Client: The site on my target has a lone proline, in a loop beside strands studded with lysines. The target is the ATPase subunit of phosphoribosylaminoimidazole carboxylase from Epsilonproteobacteria, or perhaps one domain of it.

Target sequence: MKNSNLFEIEQLPQIDSEIFETLIKHKNVTVKKIISNTLKTPQTFVQEEDEFVVLLKGCAKIEINGEIKKLKAGDWLFIPANTTHTLIKTKKTAVWLAVYIY

Starting nanobody, numbered sequentially rather than by an antibody scheme: QVQLQESGGGLVQAGGSLRLSCVASGRTDNLDLMVWFRQAPGKERKFVAAINDDKTKFAESVKGRFTISRDNAKNTVHLQMNSLKPEDTAVYYCHSIDDETWDDYWGKGTQVTVSS

Modelled complex:
């Protein structure tokens, strides 16, 4: 049985990688838990969905719309559909909750 | 304290090449990731390329045309820009993050202008 605690990590991804776990898929909404293990090189994303994302654990720096956002646990972002963004780096293991709306 | 300084910008015709350099000075021990960004006139600053040890990453718009390398003995990162296009016209900035303090460091930028 999968646990219901977002802070519990059952499987740590390899360093410089991420694991995505779908928690809920309902109508036009998908909710995912994301675990980033010490990202060392930037990762660029763009998606068709609007995204609300909150950093639950760790630290991260994301470039979006020309600005580097410094995130700590509890910080959130809204990323509109078709907006290129780059996860530049994470400090330690980062845990995210992401809500995709299409 | 860390200082980053870019050089190598200039005016070049489309199809030409330029080589940018970013020299880091000061307390550089914890600057593993070095990143190039660029800002075109009237546009937002965007990611171009990055190097961490021997791993490299590139924005899709420059893949196959740009390469990046690092000379740790001189604390220098090079961005080799080939097959330049007018849309590559921008101020190019060097960026790094100190892994211990989490501080950001930016260079002042170097202008690259590609004429058609």
């Amino acid at each position: 049985m999968k646990n219901s605690n977002l802070f519990e990590i059952e499987q740590l991804p390899q360093i410089d990688s991420e694991i995505f776990e779908t928690l809920i898929k309902h109508k036009n909404v998908t909710v995912k838990k994301i675990i980033s293990n010490t990202l060392k090189t930037p990762q660029t994303f763009v998606q068709e969905e609007d995204e609300f994302v909150v950093l639950l654990k760790g630290c991260a720096k994301i470039e979006i719309n020309g600005e580097i956002k410094k995130l700590k646990a509890g910080d959130w972002l809204f990323i509109p559909a078709n907006t290129t963004h780059t996860l530049i780096k994470t400090k330690k293991t980062a845990v995210w909750l992401a809500v995709y709306i299409y | 304290q860390v200082q980053l300084q870019e050089s190598g910008g200039g005016l070049v015709q489309a199809g030409g090449s330029l080589r940018l350099s970013c020299v880091a000075s000061g307390r550089t021990d914890n600057l593993d990731l070095m990143v190039w960004f660029r800002q075109a006139p009237g546009k937002e600053r965007k990611f171009v390329a990055a190097i961490n040890d021997d791993k490299t990453k590139f924005a899709e718009s420059v893949k196959g045309r740009f390469t990046i390398s690092r000379d740790n003995a001189k604390n220098t990162v090079h961005l080799q820009m080939n097959s330049l296009k007018p849309e590559d016209t921008a101020v190019y900035y060097c960026h790094s993050i100190d892994d211990e303090t989490w501080d950001d460091y930016w260079g002042k930028g170097t202008q690259v202008t590609v004429s058609s």

Consultant: That proline is the target's P42. All the structures and effects here are computational predictions, judged at the interface, and none is measured. Each step makes swaps in the binder and is compared with the working design, the best one so far.

Client: In CDR2, N52 touches target K40 and hydrogen-bonds to its backbone, while F58 has no steady contact. Should I expect N52→S + F58→Y to change binding?

Consultant: Predicted binding stays about the same, so the starting nanobody remains the working design. S52 still touches K40 without the hydrogen bond, and Y58 makes no lasting contact. Binder D53 gains a salt bridge to K40, which may compensate.

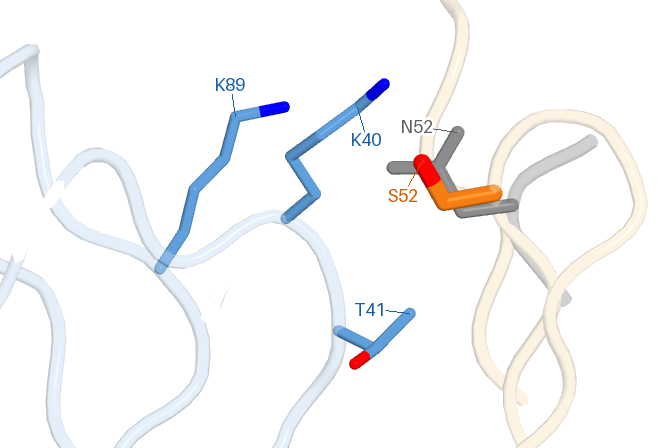
Close-up of N52→S with target K40, T41 and K89, showing the old side chain in gray, the new in orange and target residues in blue. Only one of the repeated predictions is pictured each time, with dashes for its possible hydrogen bonds; some don't hold up in repeat predictions, and the text doesn't count them.

Client: A50 in CDR2 rests on target P42, and D99 in CDR3 forms a salt bridge with target K89. Is A50→T + D99→E a stronger or weaker candidate?

Consultant: Far weaker, it seems, with no reliable predicted pose. Threonine may crowd the proline, or the longer acid may misplace its charge.

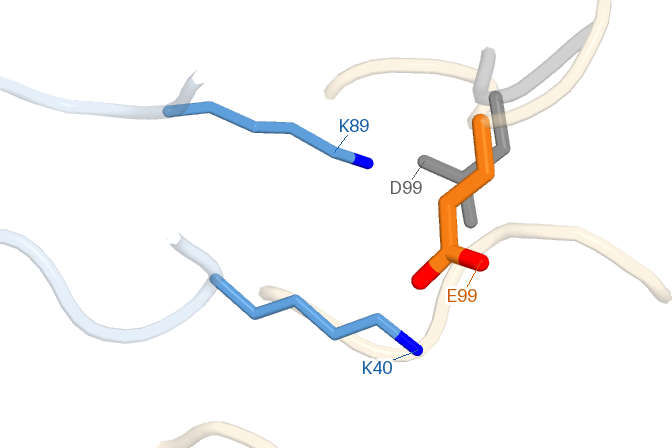
Close-up of D99→E with target K40 and K89.

Client: K55 in CDR2 pairs with target D16 and touches T41. H95 in CDR3 lies against target I68. Explain what K55→A + H95→F does.

Consultant: It enhances predicted binding and becomes the working design. F95 reaches both I68 and I88, and a nonpolar ring plausibly suits those isoleucines. A55 gives up the salt bridge and only grazes T41. Binder N52 trades packing on K40 for a hydrogen bond to T41, D54 pairs with K40, and L33 leaves K89. Neither swap can take sole credit.

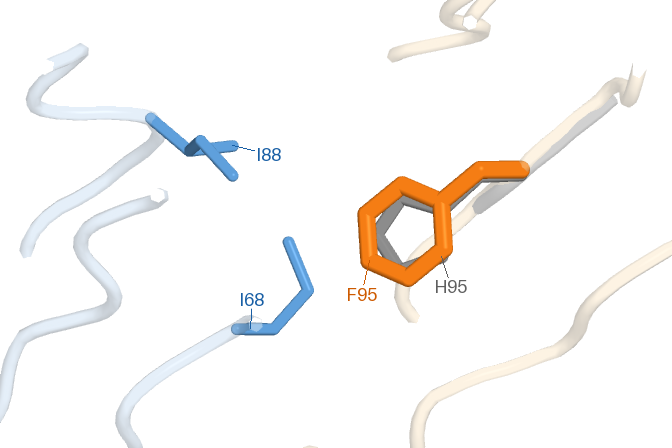
Close-up of H95→F with target I68 and I88.

Client: With F95 on those isoleucines and D103 in CDR3 just brushing target K61, is the binder worse after F95→H + D103→E?

Consultant: Yes, far worse in the prediction, with no dependable pose. Lost nonpolar contact may contribute, but the starting design docks with histidine here, so that seems an incomplete explanation.

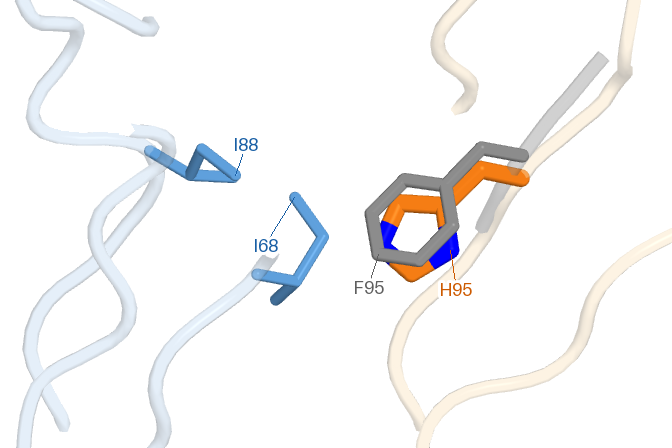
Close-up of F95→H with target I68 and I88.

Client: Does F95→I + D99→G bind more tightly or more loosely? It replaces the ring on target I68 and I88 and the acid paired with K89.

Consultant: Much more loosely, by prediction, and its placement is uncertain. Isoleucine may lack the ring's reach, while glycine removes a charge and could slacken CDR3.

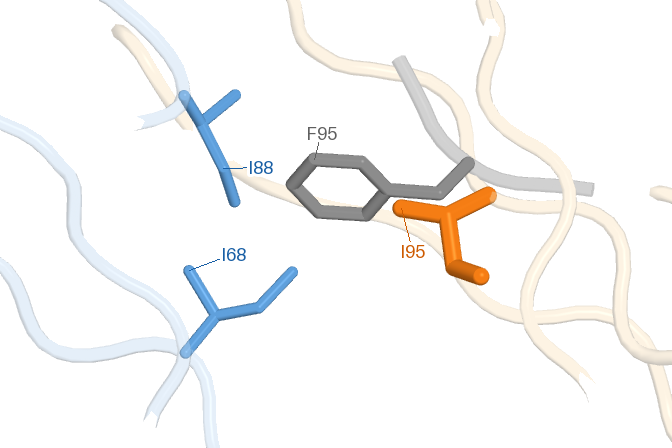
Close-up of F95→I with target I68 and I88.

Client: I97 in CDR3 lies against target K61 and K89, near F95 on the isoleucines. Should I expect F95→Y + I97→M to leave binding intact?

Consultant: Expect a change for the worse. Y95 keeps I68 but loses I88, M97 retains both lysines, and binder D104 shifts its packing from K61 to I68. The added hydroxyl may suit the nonpolar patch poorly, though methionine's flexibility could also cost something.

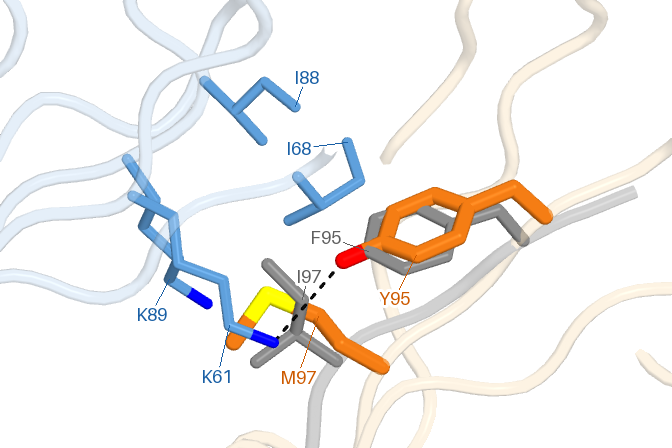
Close-up of F95→Y + I97→M with target K61, I68, I88 and K89.

Client: A55 hardly meets target T41, and D99 pairs with K89. Is A55→W + D99→N a stronger or weaker candidate?

Consultant: Far weaker, it seems, and the model settles on no convincing pose. Tryptophan may be too bulky beside the target loop, and asparagine cannot form the salt bridge.

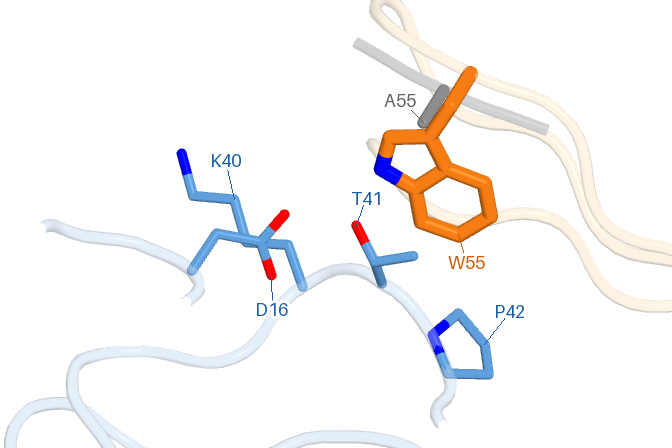
Close-up of A55→W with target D16, K40, T41 and P42.

Client: A50 sits on target P42, while D104 in CDR3 lies against K61 and forms a salt bridge with it. Explain what A50→T + D104→T does.

Consultant: It severely impairs predicted binding, leaving no trustworthy pose. Threonine at 50 again accompanies a large loss, which suggests limited room, but removing the acid beside K61 could matter as much.

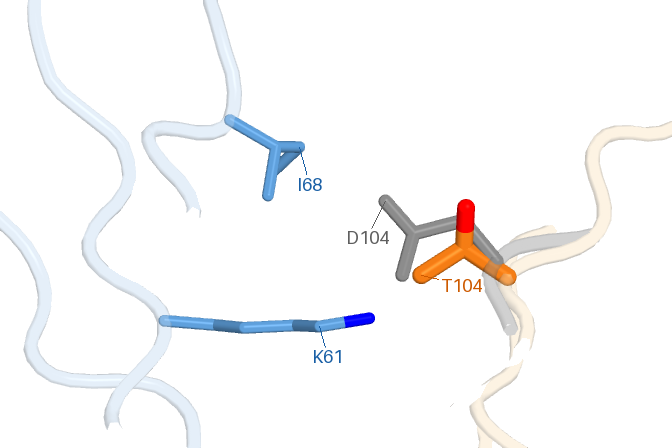
Close-up of D104→T, laid onto the working design's pose, with target K61 and I68.

Client: N52 hydrogen-bonds to target T41 and the K40 backbone, and I97 touches K61 and K89. Is the binder worse after N52→V + I97→V?

Consultant: Yes, it is predicted to bind worse. V52 touches K40 and T41 without hydrogen bonds, and V97 keeps both lysines. Binder D54 loses its bridge to K40 and F95 loses I88, so the smaller side chains may subtly reseat the interface.

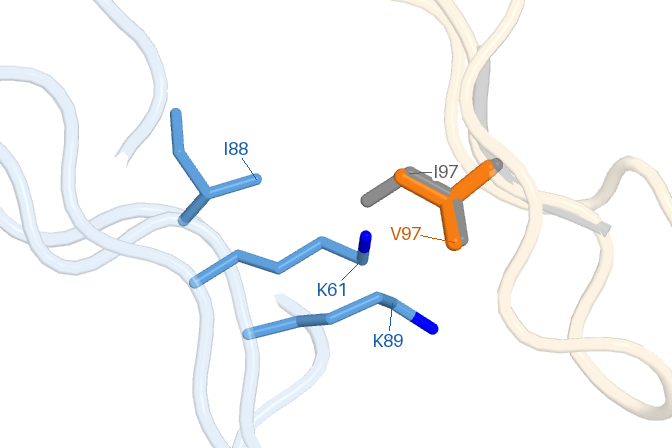
Close-up of I97→V with target K61, I88 and K89.

Client: A50 contacts target P42, and E100 in CDR3 only skims K91. Does A50→R + E100→A bind more tightly or more loosely?

Consultant: Far more loosely in the model, which cannot place it with confidence. Since E100 makes so little contact, I suspect the arginine, which brings bulk and positive charge to a lysine-rich surface.

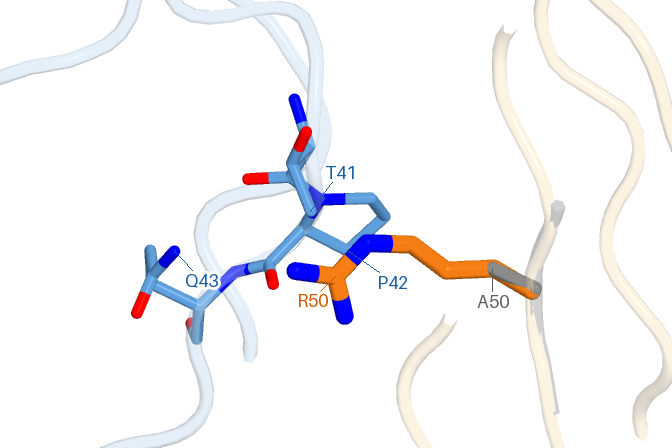
Close-up of A50→R, laid onto the working design's pose, with target T41, P42 and Q43.

Client: L33 in CDR1 rests on target P42, and N52 hydrogen-bonds to K40 and T41. Should I expect L33→R + N52→D to change binding?

Consultant: Expect a large change for the worse, with no credible pose. Arginine puts a charge on a nonpolar contact, and aspartate cannot donate a side-chain hydrogen bond. Either could be responsible.

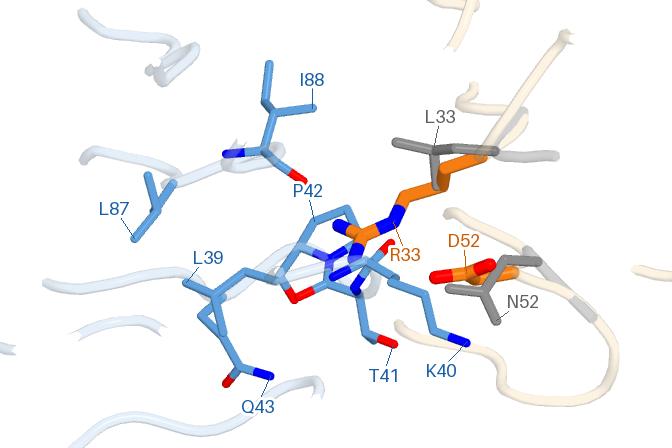
Close-up of L33→R + N52→D, laid onto the working design's pose, with target L39, K40, T41, P42, Q43, L87 and I88.

Client: Take the same two residues, on target P42 and on K40 and T41. Is L33→P + N52→T a stronger or weaker candidate?

Consultant: Stronger, it seems, and it becomes the working design. P33 keeps the P42 contact, and T52 leans on K40 without the old hydrogen bonds. Binder D32 gains a backbone hydrogen bond to K89 and D99 fits against that lysine, while R45 leaves target G66. Proline may hold CDR1 in a useful shape, though threonine could share the credit.

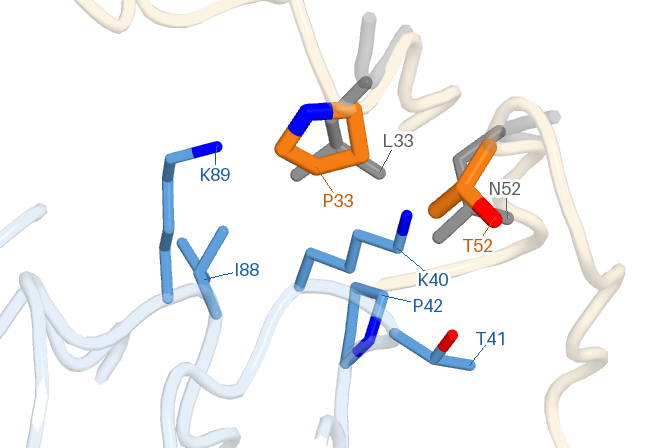
Close-up of L33→P + N52→T with target K40, T41, P42, I88 and K89.

Client: Now P33 meets target P42, and A55 still grazes T41. Explain what P33→E + A55→M does.

Consultant: It sharply impairs predicted binding, and no pose is secure. Glutamate, like arginine earlier, may be too polar for the contact with P42, but the larger residue at 55 is also a suspect.

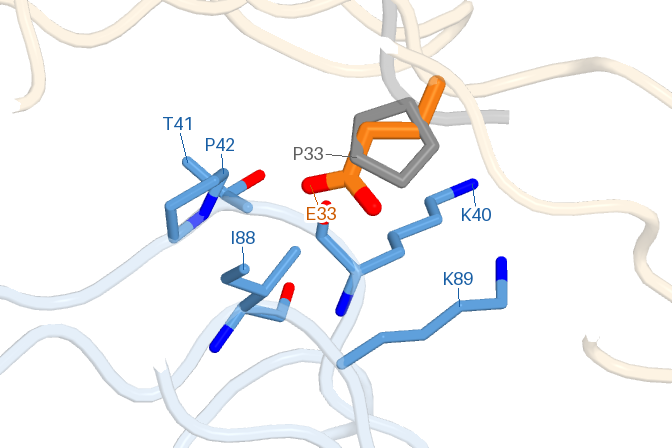
Close-up of P33→E, laid onto the working design's pose, with target K40, T41, P42, I88 and K89.

Client: P33 touches target P42, and D99 both rests on K89 and pairs with its charge. Is the binder worse after P33→L + D99→N?

Consultant: Yes, the prediction is worse. L33 still touches P42, but binder D32 loses its backbone bond to K89, consistent with proline shaping CDR1. N99 offers K89 a hydrogen bond in place of the salt bridge, probably a weaker hold.

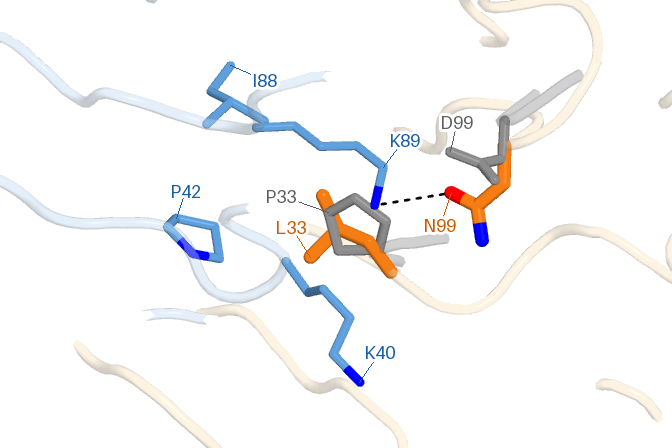
Close-up of P33→L + D99→N with target K40, P42, I88 and K89.

Client: K57 in CDR2 lies along target T41, and F95 spans I68 and I88. Does K57→S + F95→H bind more tightly or more loosely?

Consultant: More loosely, as modelled. S57 trades T41 for a hydrogen bond to the P42 backbone, and H95 reaches only I68. Losing I88 again accompanies a decline, although the serine's share is unknown.

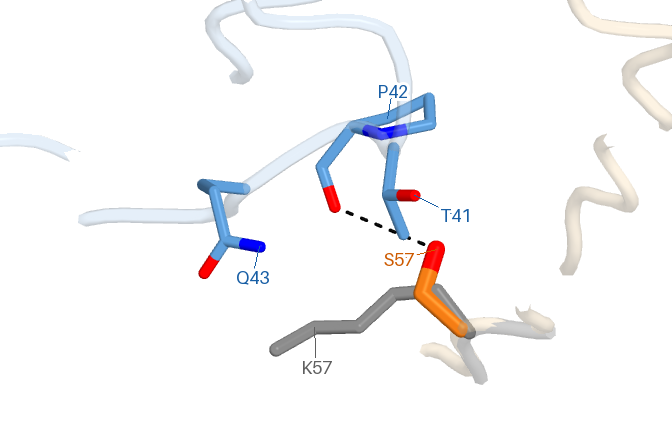
Close-up of K57→S with target T41, P42 and Q43.

Client: A55 makes slight contact with target T41, and I97 lies against K61 and K89. Should I expect A55→K + I97→D to leave binding intact?

Consultant: No, expect it to be far worse. Yet K55 regains the salt bridge to target D16, D97 bridges to both lysines, and P33 touches K89. Binder D54 loses its bridge to K40, and 97 no longer packs against K89. The lysines' hydrocarbon stems may need a nonpolar neighbor here, and shedding water from an aspartate is costly.

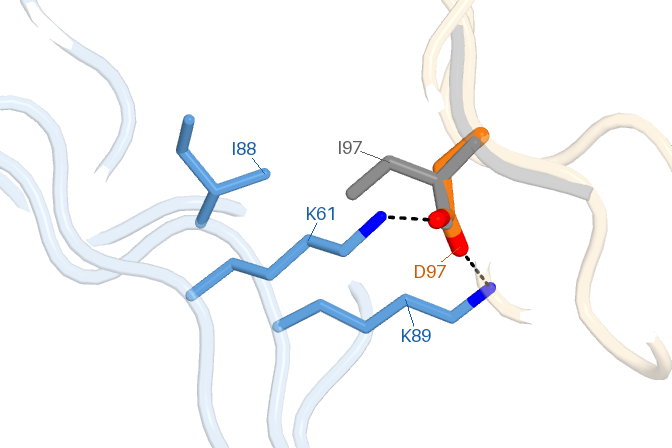
Close-up of I97→D with target K61, I88 and K89.

Client: T52 touches target K40, and I97 touches K61 and K89. Is T52→N + I97→L a stronger or weaker candidate?

Consultant: Far weaker, it seems. N52 recovers its hydrogen bonds to K40 and T41, binder D32 gains a salt bridge to K89, and P33 reaches I88. However, L97 contacts only K61, and D99 stops packing against K89. Earlier working designs carry N52, so I suspect leucine's different branching, though the contacts hardly explain so large a drop.

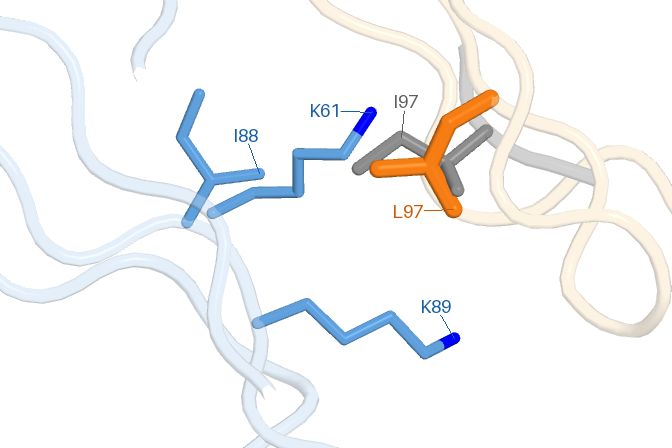
Close-up of I97→L with target K61, I88 and K89.

Client: Which design is best overall?

Consultant: The one carrying L33→P + N52→T + K55→A + H95→F. It is predicted to bind far better than the start, with a confidently modelled interface.

Final sequence: QVQLQESGGGLVQAGGSLRLSCVASGRTDNLDPMVWFRQAPGKERKFVAAITDDATKFAESVKGRFTISRDNAKNTVHLQMNSLKPEDTAVYYCFSIDDETWDDYWGKGTQVTVSS

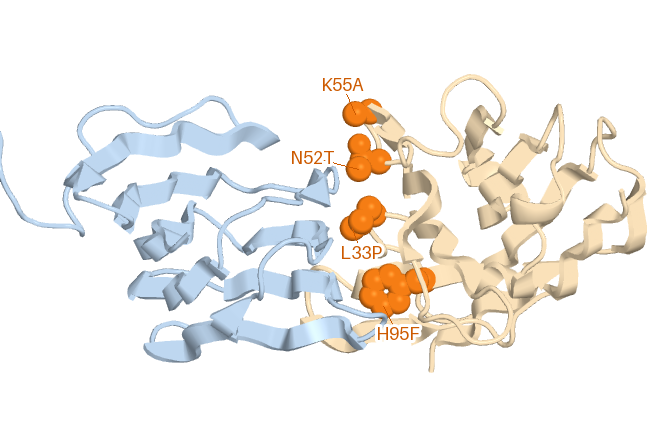
The whole final complex, with the target in pale blue, the binder in pale orange and side chains that differ from the start as orange spheres.

Client: What does this target want from a binder?

Consultant: The predictions favor nonpolar packing with well-placed acids around it. On the target's strands, that means binder F95 across I68 and I88, I97 against K61 and K89, and aspartates at 99 and 104 paired with K89 and K61 respectively. Binder W102, never swapped, covers target C59 to K61, K70 and K89 to K91, and makes a backbone hydrogen bond to K61. Framework residues F37, F47 and W106 add contacts with target E63, P42 and I68 respectively.

At the target's loop, the predictions favor compact side chains: P33 and A50 against P42, T52 against K40, and A55 near T41, with binder D54 pairing with K40.

They disfavor charge at 33, bulk at 50 or 55, and replacing F95, I97 or D99, even with close relatives. Because the swaps come in pairs, each of these preferences is an inference. Extra salt bridges or hydrogen bonds do not ensure better predicted binding when packing is lost.